# A nanobody against hydroxymyristoyl-ACP dehydratase

An aspartate sits among the leucines, isoleucine and alanines of a helix in hydroxymyristoyl-ACP dehydratase from a Gammaproteobacteria bacterium. That helix, with its neighbouring loops and strands, is the site for a 116-residue nanobody. All structures and binding effects here are computed, and none is measured.

Target: MNNLPIELTAPIIVPRDHPSLADHFPSRPVAPGALVLDLMISAYLARFPQKKLVEIVVAKFLQPVAPAVVYTLTVSKGKNGSLVFKLLDANNHLLLTAAMRFEPR

Starting binder: EVQLVESGGGLVQAGGSLGLSCSASGLSVSNRTMGWYRQAPGKQREFVARIGILGSTYYADTVKGRFTISRDNAKNTVYLQMNSLKPEDTAVYYCSSSTYLSPTYWGQGTLVTVSS

Structure prediction before any mutation:
């Protein structure tokens, strides 16, 4: 197990009434991947406002993200100066992982 | 100090168009979810439009297809283009900057009046 330093741990929730949800999956609402990524990036940049996003190297959407459920975001250092973003449910199941590069503004 | 300054409000006839601007200082609009809210006399402030860090846009149902939010990172400015205006759009419009889920900063607002 590699216990790389965690730069950020934060809750992520997509509000149930978010306008983008109604037309995506009306009978079984699932948050759009772009919205989930936006929320994760927003959480990081709120903590580190001196950074700017330069590149999303990879994003893997492993499980659907439901609205009104609280997930855990962790951000840790990855290879070659990138950061690894992981979204986890209450049972530590991985729903989304992404590698992203940020630079000073 | 963070400041959000709205401009572009005024009187417009129903069916007309109006463009609002929100100039930011003390924060970067590229690092924040930016949005527009409005408050009509005697009513609660309501959501109008939001633009995320990745550029995804979201609109209240009452304005979809008529309003467009956009952002110019180089000018540190957010815009709201309002087309096909109705008297029901009459309100004070506020620019907002959100940290994560909730607005943290607000402008002082700009009045839009739509006459019938």
């Amino acid at each position: 197990m590699n216990n790389l330093p965690i730069e950020l741990t934060a809750p992520i929730i997509v509000p149930r009434d978010h306008p983008s949800l109604a037309d995506h999956f009306p009978s079984r609402p699932v948050a759009p991947g772009a919205l989930v990524l936006d929320l994760m990036i927003s959480a990081y940049l709120a903590r580190f406002p001196q950074k700017k996003l330069v590149e999303i190297v990879v994003a893997k959407f492993l499980q659907p993200v439901a609205p009104a459920v609280v997930y855990t975001l962790t951000v840790s250092k990855g290879k070659n100066g990138s950061l690894v973003f992981k979204l986890l449910d209450a049972n530590n199941h991985l729903l989304l992982t992404a590698a992203m590069r940020f630079e000073p503004r | 100090e963070v400041q959000l300054v709205e401009s572009g409000g005024g009187l417009v006839q129903a069916g007309g168009s109006l463009g609002l601007s929100c100039s930011a200082s003390g924060l970067s609009v590229s690092n924040r979810t930016m949005g527009w809210y409005r408050q009509a006399p005697g009513k609660q402030r309501e959501f109008v439009a939001r633009i995320g860090i990745l550029g995804s846009t979201y609109y209240a149902d009452t304005v979809k297809g008529r309003f467009t939010i956009s952002r110019d990172n180089a000018k540190n400015t957010v815009y709201l283009q309002m087309n096909s205006l109705k008297p029901e759009d009459t309100a004070v419009y506020y620019c907002s900057s959100s940290t994560y889920l909730s607005p943290t900063y607000w402008g002082q607002g700009t009045l839009v009046t739509v006459s019938s």

Numbering runs sequentially along each chain, without an antibody scheme. Initially, the backbone of binder Ile53 and Leu54 in CDR2 hydrogen-bonds to the aspartate, target Asp38, while binder Tyr100 in CDR3 lies against target Ile12, Leu39 and Ala43. Each round mutates the baseline, the best design so far.

## The loops around the target helix

Round 1 makes Ser28Glu + Gly52Asn. Ser28 in CDR1 has no steady contact, and Gly52 in CDR2 grazes target Asp38. The pair is predicted to underperform the baseline and is dropped. No reliable pose emerges, so the cause stays open.

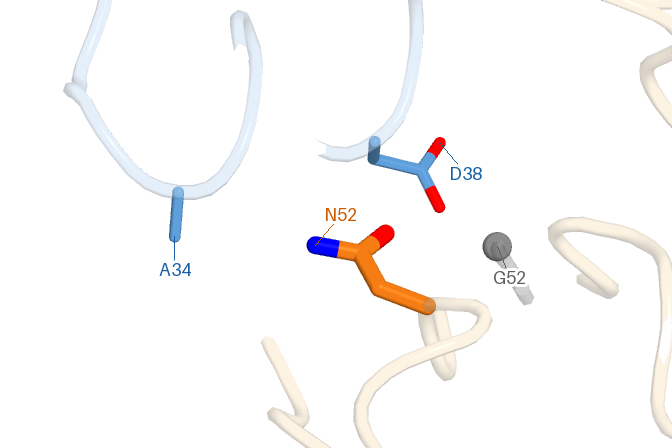
Gly52Asn beside target Ala34 and Asp38, with the old side chain gray, the new one orange and target residues blue, as in every close-up. These views use one predicted model apiece and draw its polar contacts as dashes; only those that persist from model to model count as bonds in the text.

Round 2 makes Arg50Tyr + Thr99Leu + Ser102Gly. Arg50 in CDR2 brushes target His18. In CDR3, Thr99 rests on target Ala46 and Ser102 has no lasting partner. The variant shows better predicted binding and becomes the baseline. Tyr50 meets target His18, Leu99 spans target Ser42, Leu45 and Ala46, and Gly102 skims Ala46. The pose shifts, and target Ser42 trades its hydrogen bond with binder Thr33 for one with the Tyr100 backbone. Leucine plausibly covers this largely nonpolar stretch better than threonine, though no mutation is isolated.

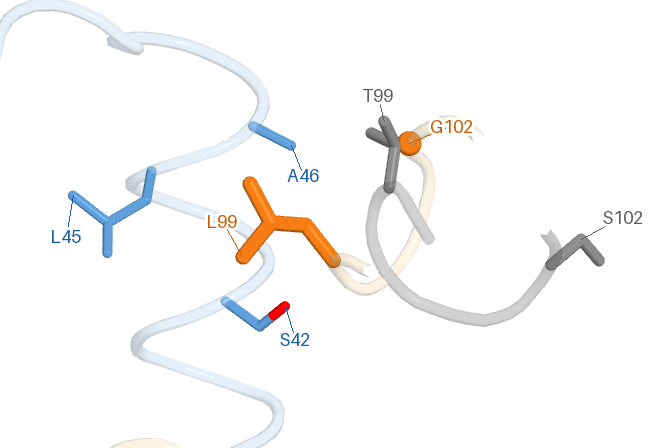
Thr99Leu + Ser102Gly beside target Ser42, Leu45 and Ala46.

Round 3 makes Ser30Arg + Tyr50Trp + Leu54Ala. Ser30 in CDR1 is free and Tyr50 lies on target His18. Leu54 nestles among target Leu37, Asp38, Ile41 and Ile56, its backbone bonded to Asp38. In a word, the prediction is worse, and the baseline stays. Arg30 reaches target Lys52 and the Leu53 backbone, and Trp50 adds target Leu35. However, Ala54 only grazes its surroundings, and binder Tyr100 loses its bonds to target Ile13 and Ser42. Underfilling the hydrophobic patch at position 54 may outweigh the additions.

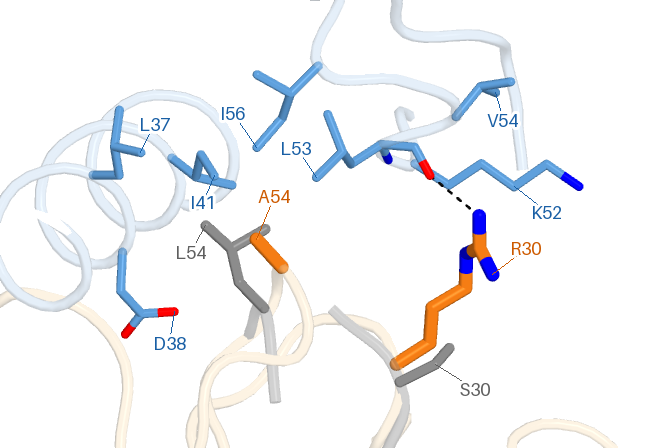
Leu54Ala + Ser30Arg with target Leu37, Asp38, Ile41, Lys52, Leu53 and Ile56.

Round 4 makes Thr33Ile + Gly52Tyr. Thr33 in CDR1 now lacks a steady partner, and Gly52 just reaches target Asp38. The pair produces tighter predicted binding and is carried forward. Tyr52 hydrogen-bonds to target His18 and lies against His18, Leu35 and Asp38, while Ile33 lightly touches target Asp38, Leu39 and Ser42. A few contacts lapse elsewhere, including the Tyr100 bond to target Pro11. The ring probably fills space that glycine leaves empty, with a hydroxyl suited to the histidine, but Ile33 may contribute too.

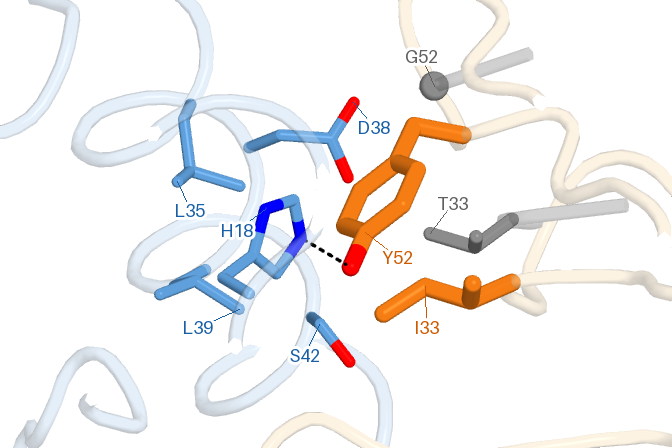
Gly52Tyr + Thr33Ile among target His18, Leu35, Asp38, Leu39 and Ser42.

## CDR1, CDR3 and the edges of the site

Round 5 makes Ser28Pro + Tyr100Lys. In this baseline Ser28 hydrogen-bonds to target Arg105. Tyr100 covers target Ile12, Leu39, Ser42 and Ala43, with a backbone bond to Ser42. Predicted affinity falls steeply, and neither mutation is kept. Pro28 touches Arg105 without the bond, and Lys100 retains only a faint contact with Leu39. A flexible, charged chain seems a poor substitute for a ring on this hydrophobic surface.

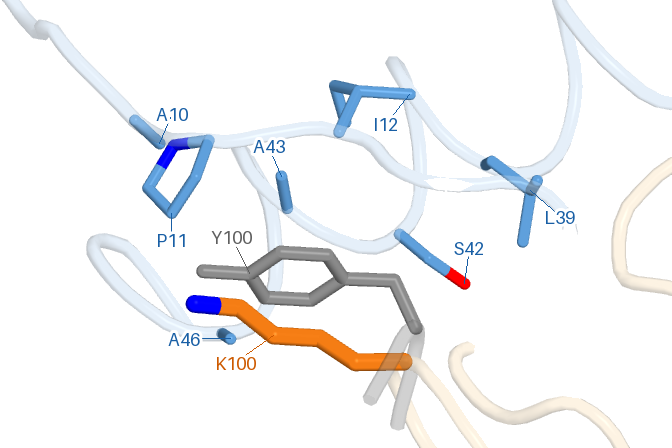
Tyr100Lys beside target Ile12, Leu39, Ser42 and Ala43.

Round 6 makes Ser28Thr + Tyr59Lys. Ser28 holds its bond to target Arg105, and Tyr59 in CDR2 skims target Pro19. Were the binder to take on both, the expected result would be a large loss of binding, so the baseline stands. Thr28 only brushes Arg105, and Lys59 grazes target Asp23. The lost bond may matter, but such peripheral changes hardly explain the size of the drop.

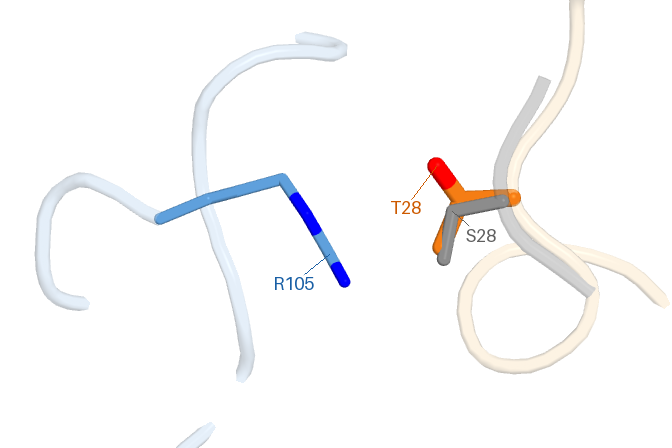
Ser28Thr beside target Arg105.

## CDR2 and its neighbours

Round 7 makes Ile33Thr + Tyr58Glu. Ile33 lightly contacts target Asp38, Leu39 and Ser42, while Tyr58 in CDR2 covers target His18, Pro19 and Ser20. This set is predicted to underperform the baseline and is set aside. Thr33 gains a hydrogen bond to Asp38, but Glu58 keeps only Ser20. Binder Tyr52 leaves target His18, and the Leu54 backbone releases Asp38. Glutamate probably cannot replace a flat ring against the histidine and proline.

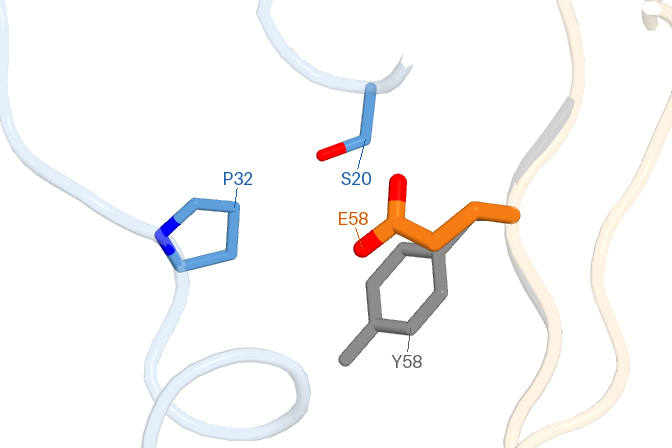
Tyr58Glu with target Ser20 and Pro32, the old binder overlaid on the new pose.

Round 8 makes Leu54Val + Leu99Gln. Leu54 contacts target Asp38, Ile41 and Ile56 and bonds to Asp38 through its backbone, while Leu99 rests on target Ala46. The variant shows much poorer predicted binding and is discarded. Its placement is uncertain. Valine is shorter and glutamine more polar, so either could weaken hydrophobic packing.

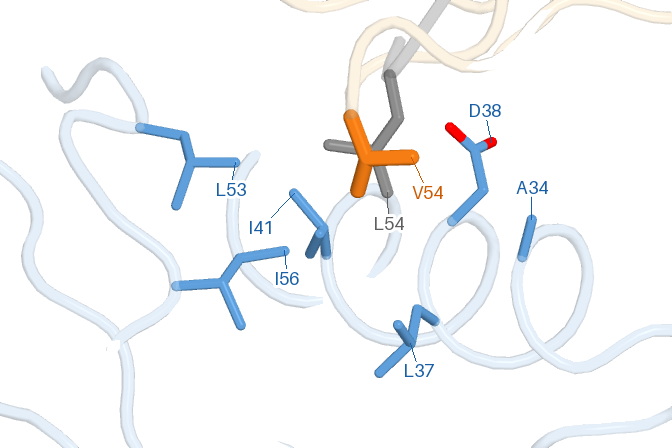
Leu54Val among target Leu37, Asp38, Ile41 and Ile56.

Round 9 makes Ser30Pro + Tyr52Pro + Ile53Phe. Ser30 grazes target Arg105, and Tyr52 holds target His18, Leu35 and Asp38. Ile53 sits on target Asp38, Ile41 and Ser42, with a backbone bond to Asp38. The predicted verdict is far worse, leaving the baseline in place. No dependable pose is found. The prolines may distort their loops, and phenylalanine may crowd the helix.

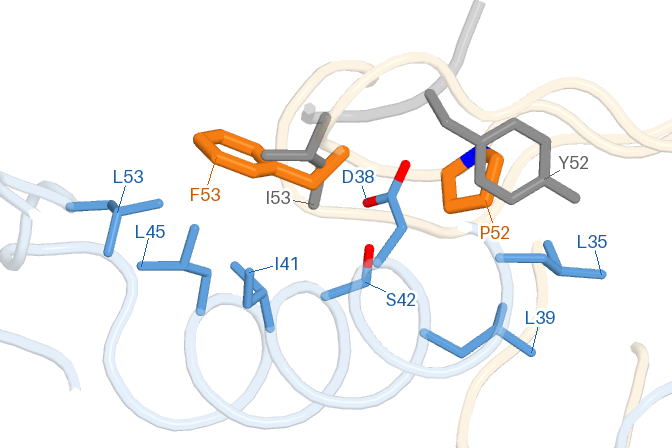
Ile53Phe + Tyr52Pro near target Leu35, Asp38, Ile41 and Ser42.

Round 10 makes Ser30Tyr + Tyr58Ile. Ser30 is at the fringe by target Arg105, and Tyr58 lies across target His18, Pro19 and Ser20. The pair produces far looser predicted binding and is dropped. The complex cannot be modelled with confidence. Together with round 7, this suggests that position 58 favors a ring, although Tyr30 could also be responsible.

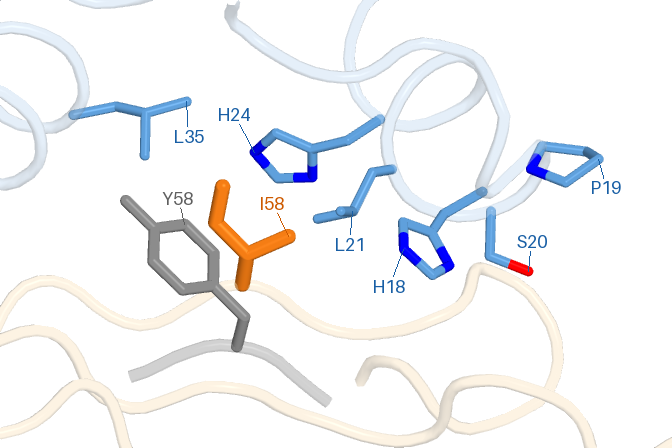
Tyr58Ile beside target His18, Pro19 and Ser20.

## Contacts across the CDRs

Round 11 makes Asn31Tyr + Tyr52Val + Ser56Ala. Asn31 in CDR1 touches target Leu45 and hydrogen-bonds to the target Lys51 backbone. Tyr52 bonds to target His18, and Ser56 in CDR2 brushes target Ala34. Expected affinity decreases sharply, and the baseline is unchanged. There is no trustworthy pose, but valine cannot make the His18 bond, and a bulky tyrosine is unlikely to reproduce the asparagine's geometry.

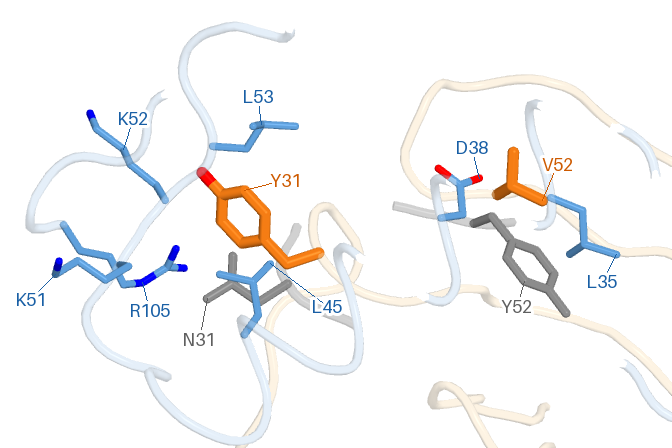
Asn31Tyr + Tyr52Val with target Leu35, Asp38, Leu45 and Lys51.

Round 12 makes Asn31Leu + Tyr100Lys. Asn31 engages target Leu45 and Lys51, and Tyr100 covers target Ile12, Leu39, Ser42 and Ala43. Adopting these would bring a large predicted loss of binding, so they are left behind. The pose is unresolved. Lys100 has now accompanied a steep drop with different partners, which casts suspicion on it, though Leu31 also removes a polar side chain.

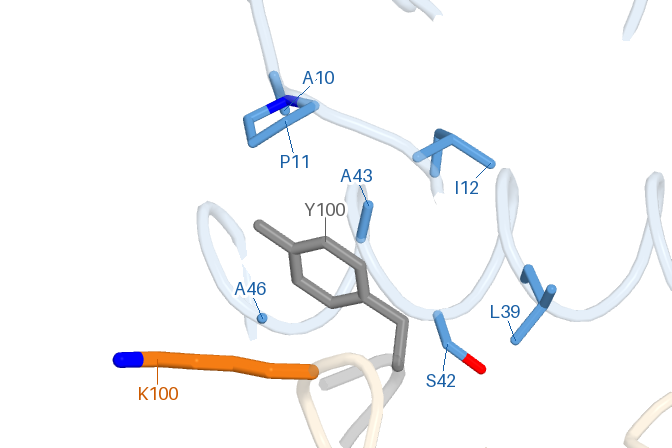
Tyr100Lys facing target Ile12, Leu39, Ser42 and Ala43.

Round 13 makes Arg32Tyr + Tyr50Arg, the latter restoring the starting residue. Arg32 in CDR1 has no steady contact, and Tyr50 rests on target Pro19. This set is predicted to outperform the baseline and replaces it. Tyr32 also stays off the target, and Arg50 merely skims target His18 and Pro19. Elsewhere, binder Asn31 gains target Lys52, Leu54 regains target Leu37 and Leu99 regains target Ser42, while Tyr100 loses packing against target Ser42 and Ala43. The mutated residues' own contacts do not explain the gain, which may come from how the loops settle.

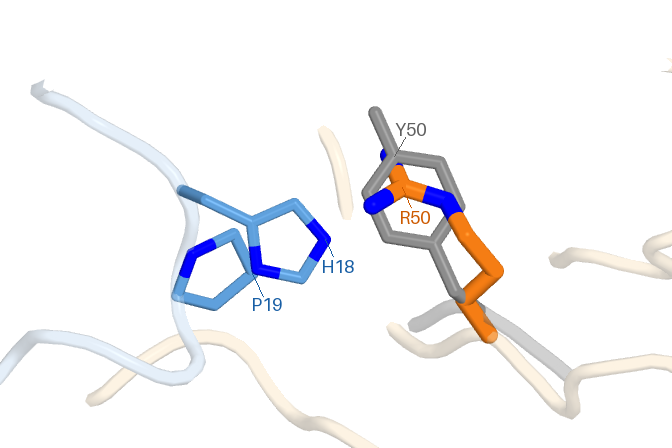
Tyr50Arg beside target His18 and Pro19.

Round 14 makes Asn31Trp + Leu101Val. Asn31 lies against target Leu45 and Lys52 and bonds to the Lys51 backbone, while Leu101 in CDR3 touches target Pro11. The variant shows far poorer predicted binding and is not retained. With no reliable pose, one can only suppose that tryptophan disrupts the polar contact or that valine falls short of the proline.

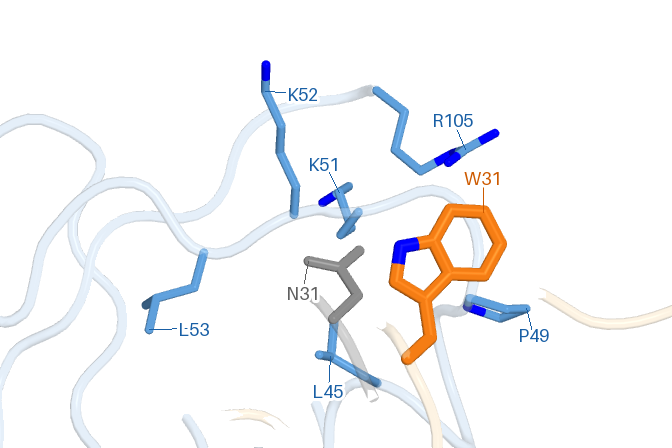
Asn31Trp near target Leu45, Lys51 and Lys52.

Round 15 makes Tyr52Thr + Gly102His. Tyr52 spans target His18, Leu35 and Asp38, and Gly102 grazes target Ala46. Summed up, the prediction is much worse, and the baseline holds. The binder's position is again uncertain. Threonine offers a hydroxyl but probably lacks the reach to His18, and histidine may crowd the helix end.

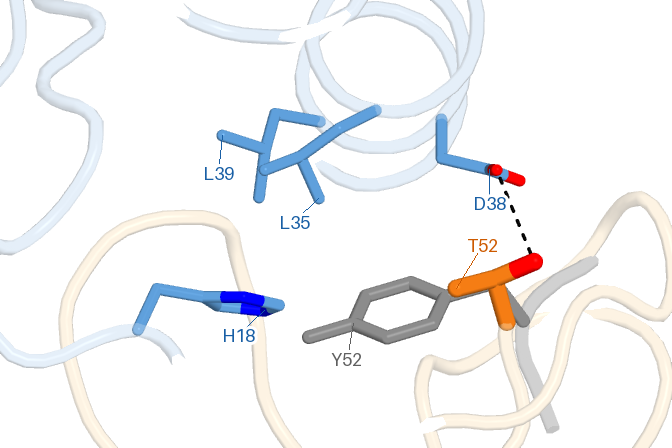
Tyr52Thr among target His18, Leu35, Asp38 and Leu39.

Round 16 makes Ile33Phe + Tyr52Ser + Ser56Glu. Ile33 brushes target Asp38 and Ser42, Tyr52 bonds to target His18, and Ser56 skims target Ala34. The combination produces much looser predicted binding and is dropped. Phe33 covers target Leu35, Asp38 and Leu39, Ser52 hydrogen-bonds to Asp38, and Glu56 meets Ala34. Position 52 no longer reaches His18, a loss that the new contacts apparently cannot offset. Glu56 may also bring unwelcome negative charge near Asp38.

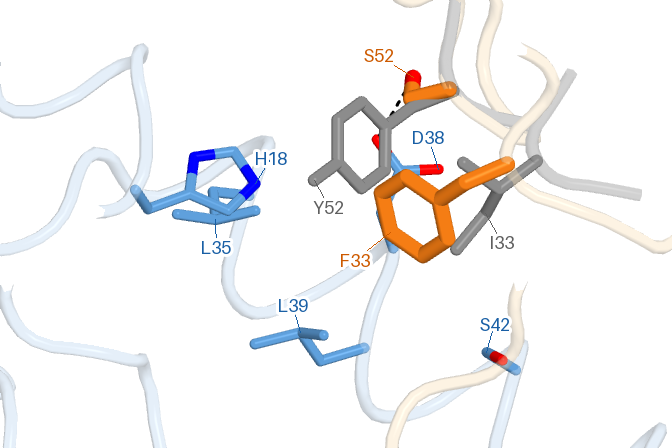
Tyr52Ser + Ile33Phe with target His18, Leu35, Asp38, Leu39 and Ser42.

Round 17 makes Asn31Val + Ser56Met + Tyr100Trp. Asn31 contacts target Leu45, Lys51 and Lys52, and Ser56 grazes target Ala34. Tyr100 lies on target Ile12 and Leu39, bonding to the target's Pro11 and Ile13 backbone and to Ser42. Predicted affinity decreases, and the baseline remains. Met56 spreads over target Ala34, Leu35 and Asp38, and Trp100 adds packing on target Ser42, Ala43 and Ala46. Yet Trp100 loses the Ile13 bond, and Val31 keeps only Leu45. Extra bulk seems not to repay the lost hydrogen bonds.

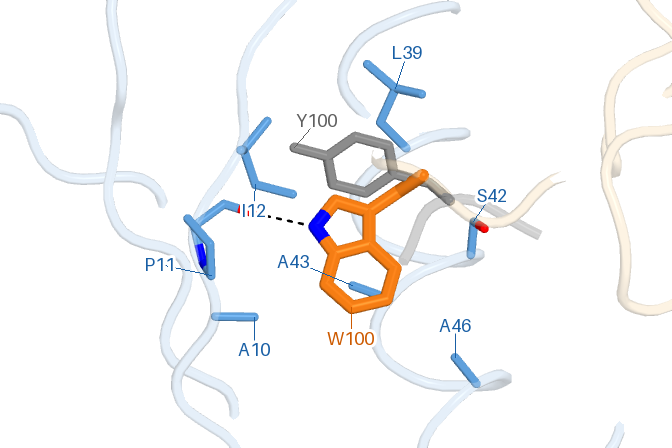
Tyr100Trp beside target Pro11, Ile12, Leu39, Ser42, Ala43 and Ala46.

## The whole interface

The best design comes from round 13 and differs from the start by Arg32Tyr + Thr33Ile + Gly52Tyr + Thr99Leu + Ser102Gly. Its predicted binding is far better than the start's, and its interface is modelled with confidence.

Final binder: EVQLVESGGGLVQAGGSLGLSCSASGLSVSNYIMGWYRQAPGKQREFVARIYILGSTYYADTVKGRFTISRDNAKNTVYLQMNSLKPEDTAVYYCSSSLYLGPTYWGQGTLVTVSS

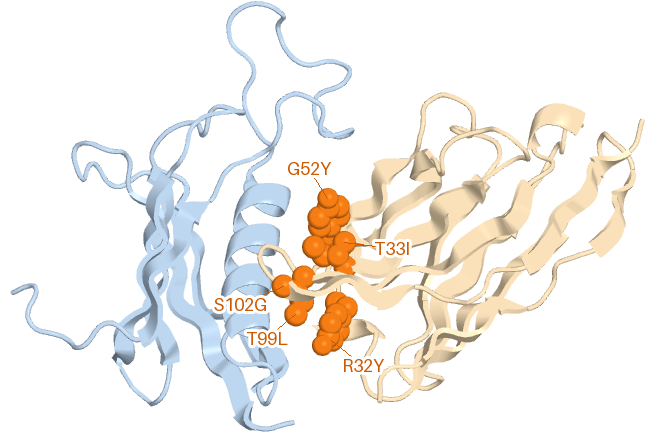
The final complex, with the target pale blue, the binder pale orange and side chains that differ from the start as orange spheres.

Because mutations always come in groups, preferences at single positions are inferences. The predictions favor a CDR2 whose backbone at 53 and 54 hydrogen-bonds to target Asp38, with Ile53 against the helix and a full-length leucine at 54 among target Leu37, Ile41 and Ile56. They favor tyrosines at binder 52 and 58 around target His18, the first supplying a hydrogen bond. Framework Phe47 adds packing on target Pro19.

In CDR3, they favor Leu99 over target Leu45 and Ala46, Leu101 on target Pro11, and Tyr100 combining hydrophobic contact on target Ile12 and Leu39 with bonds to the target backbone. In CDR1, they favor a compact, polar Asn31 bonded to the target Lys51 backbone.

They disfavor shortening Leu54, removing the ring at 52 or 58, putting lysine at 100, and replacing Asn31 with a hydrophobic or aromatic residue. Added bulk that comes at the cost of these contacts is not predicted to help.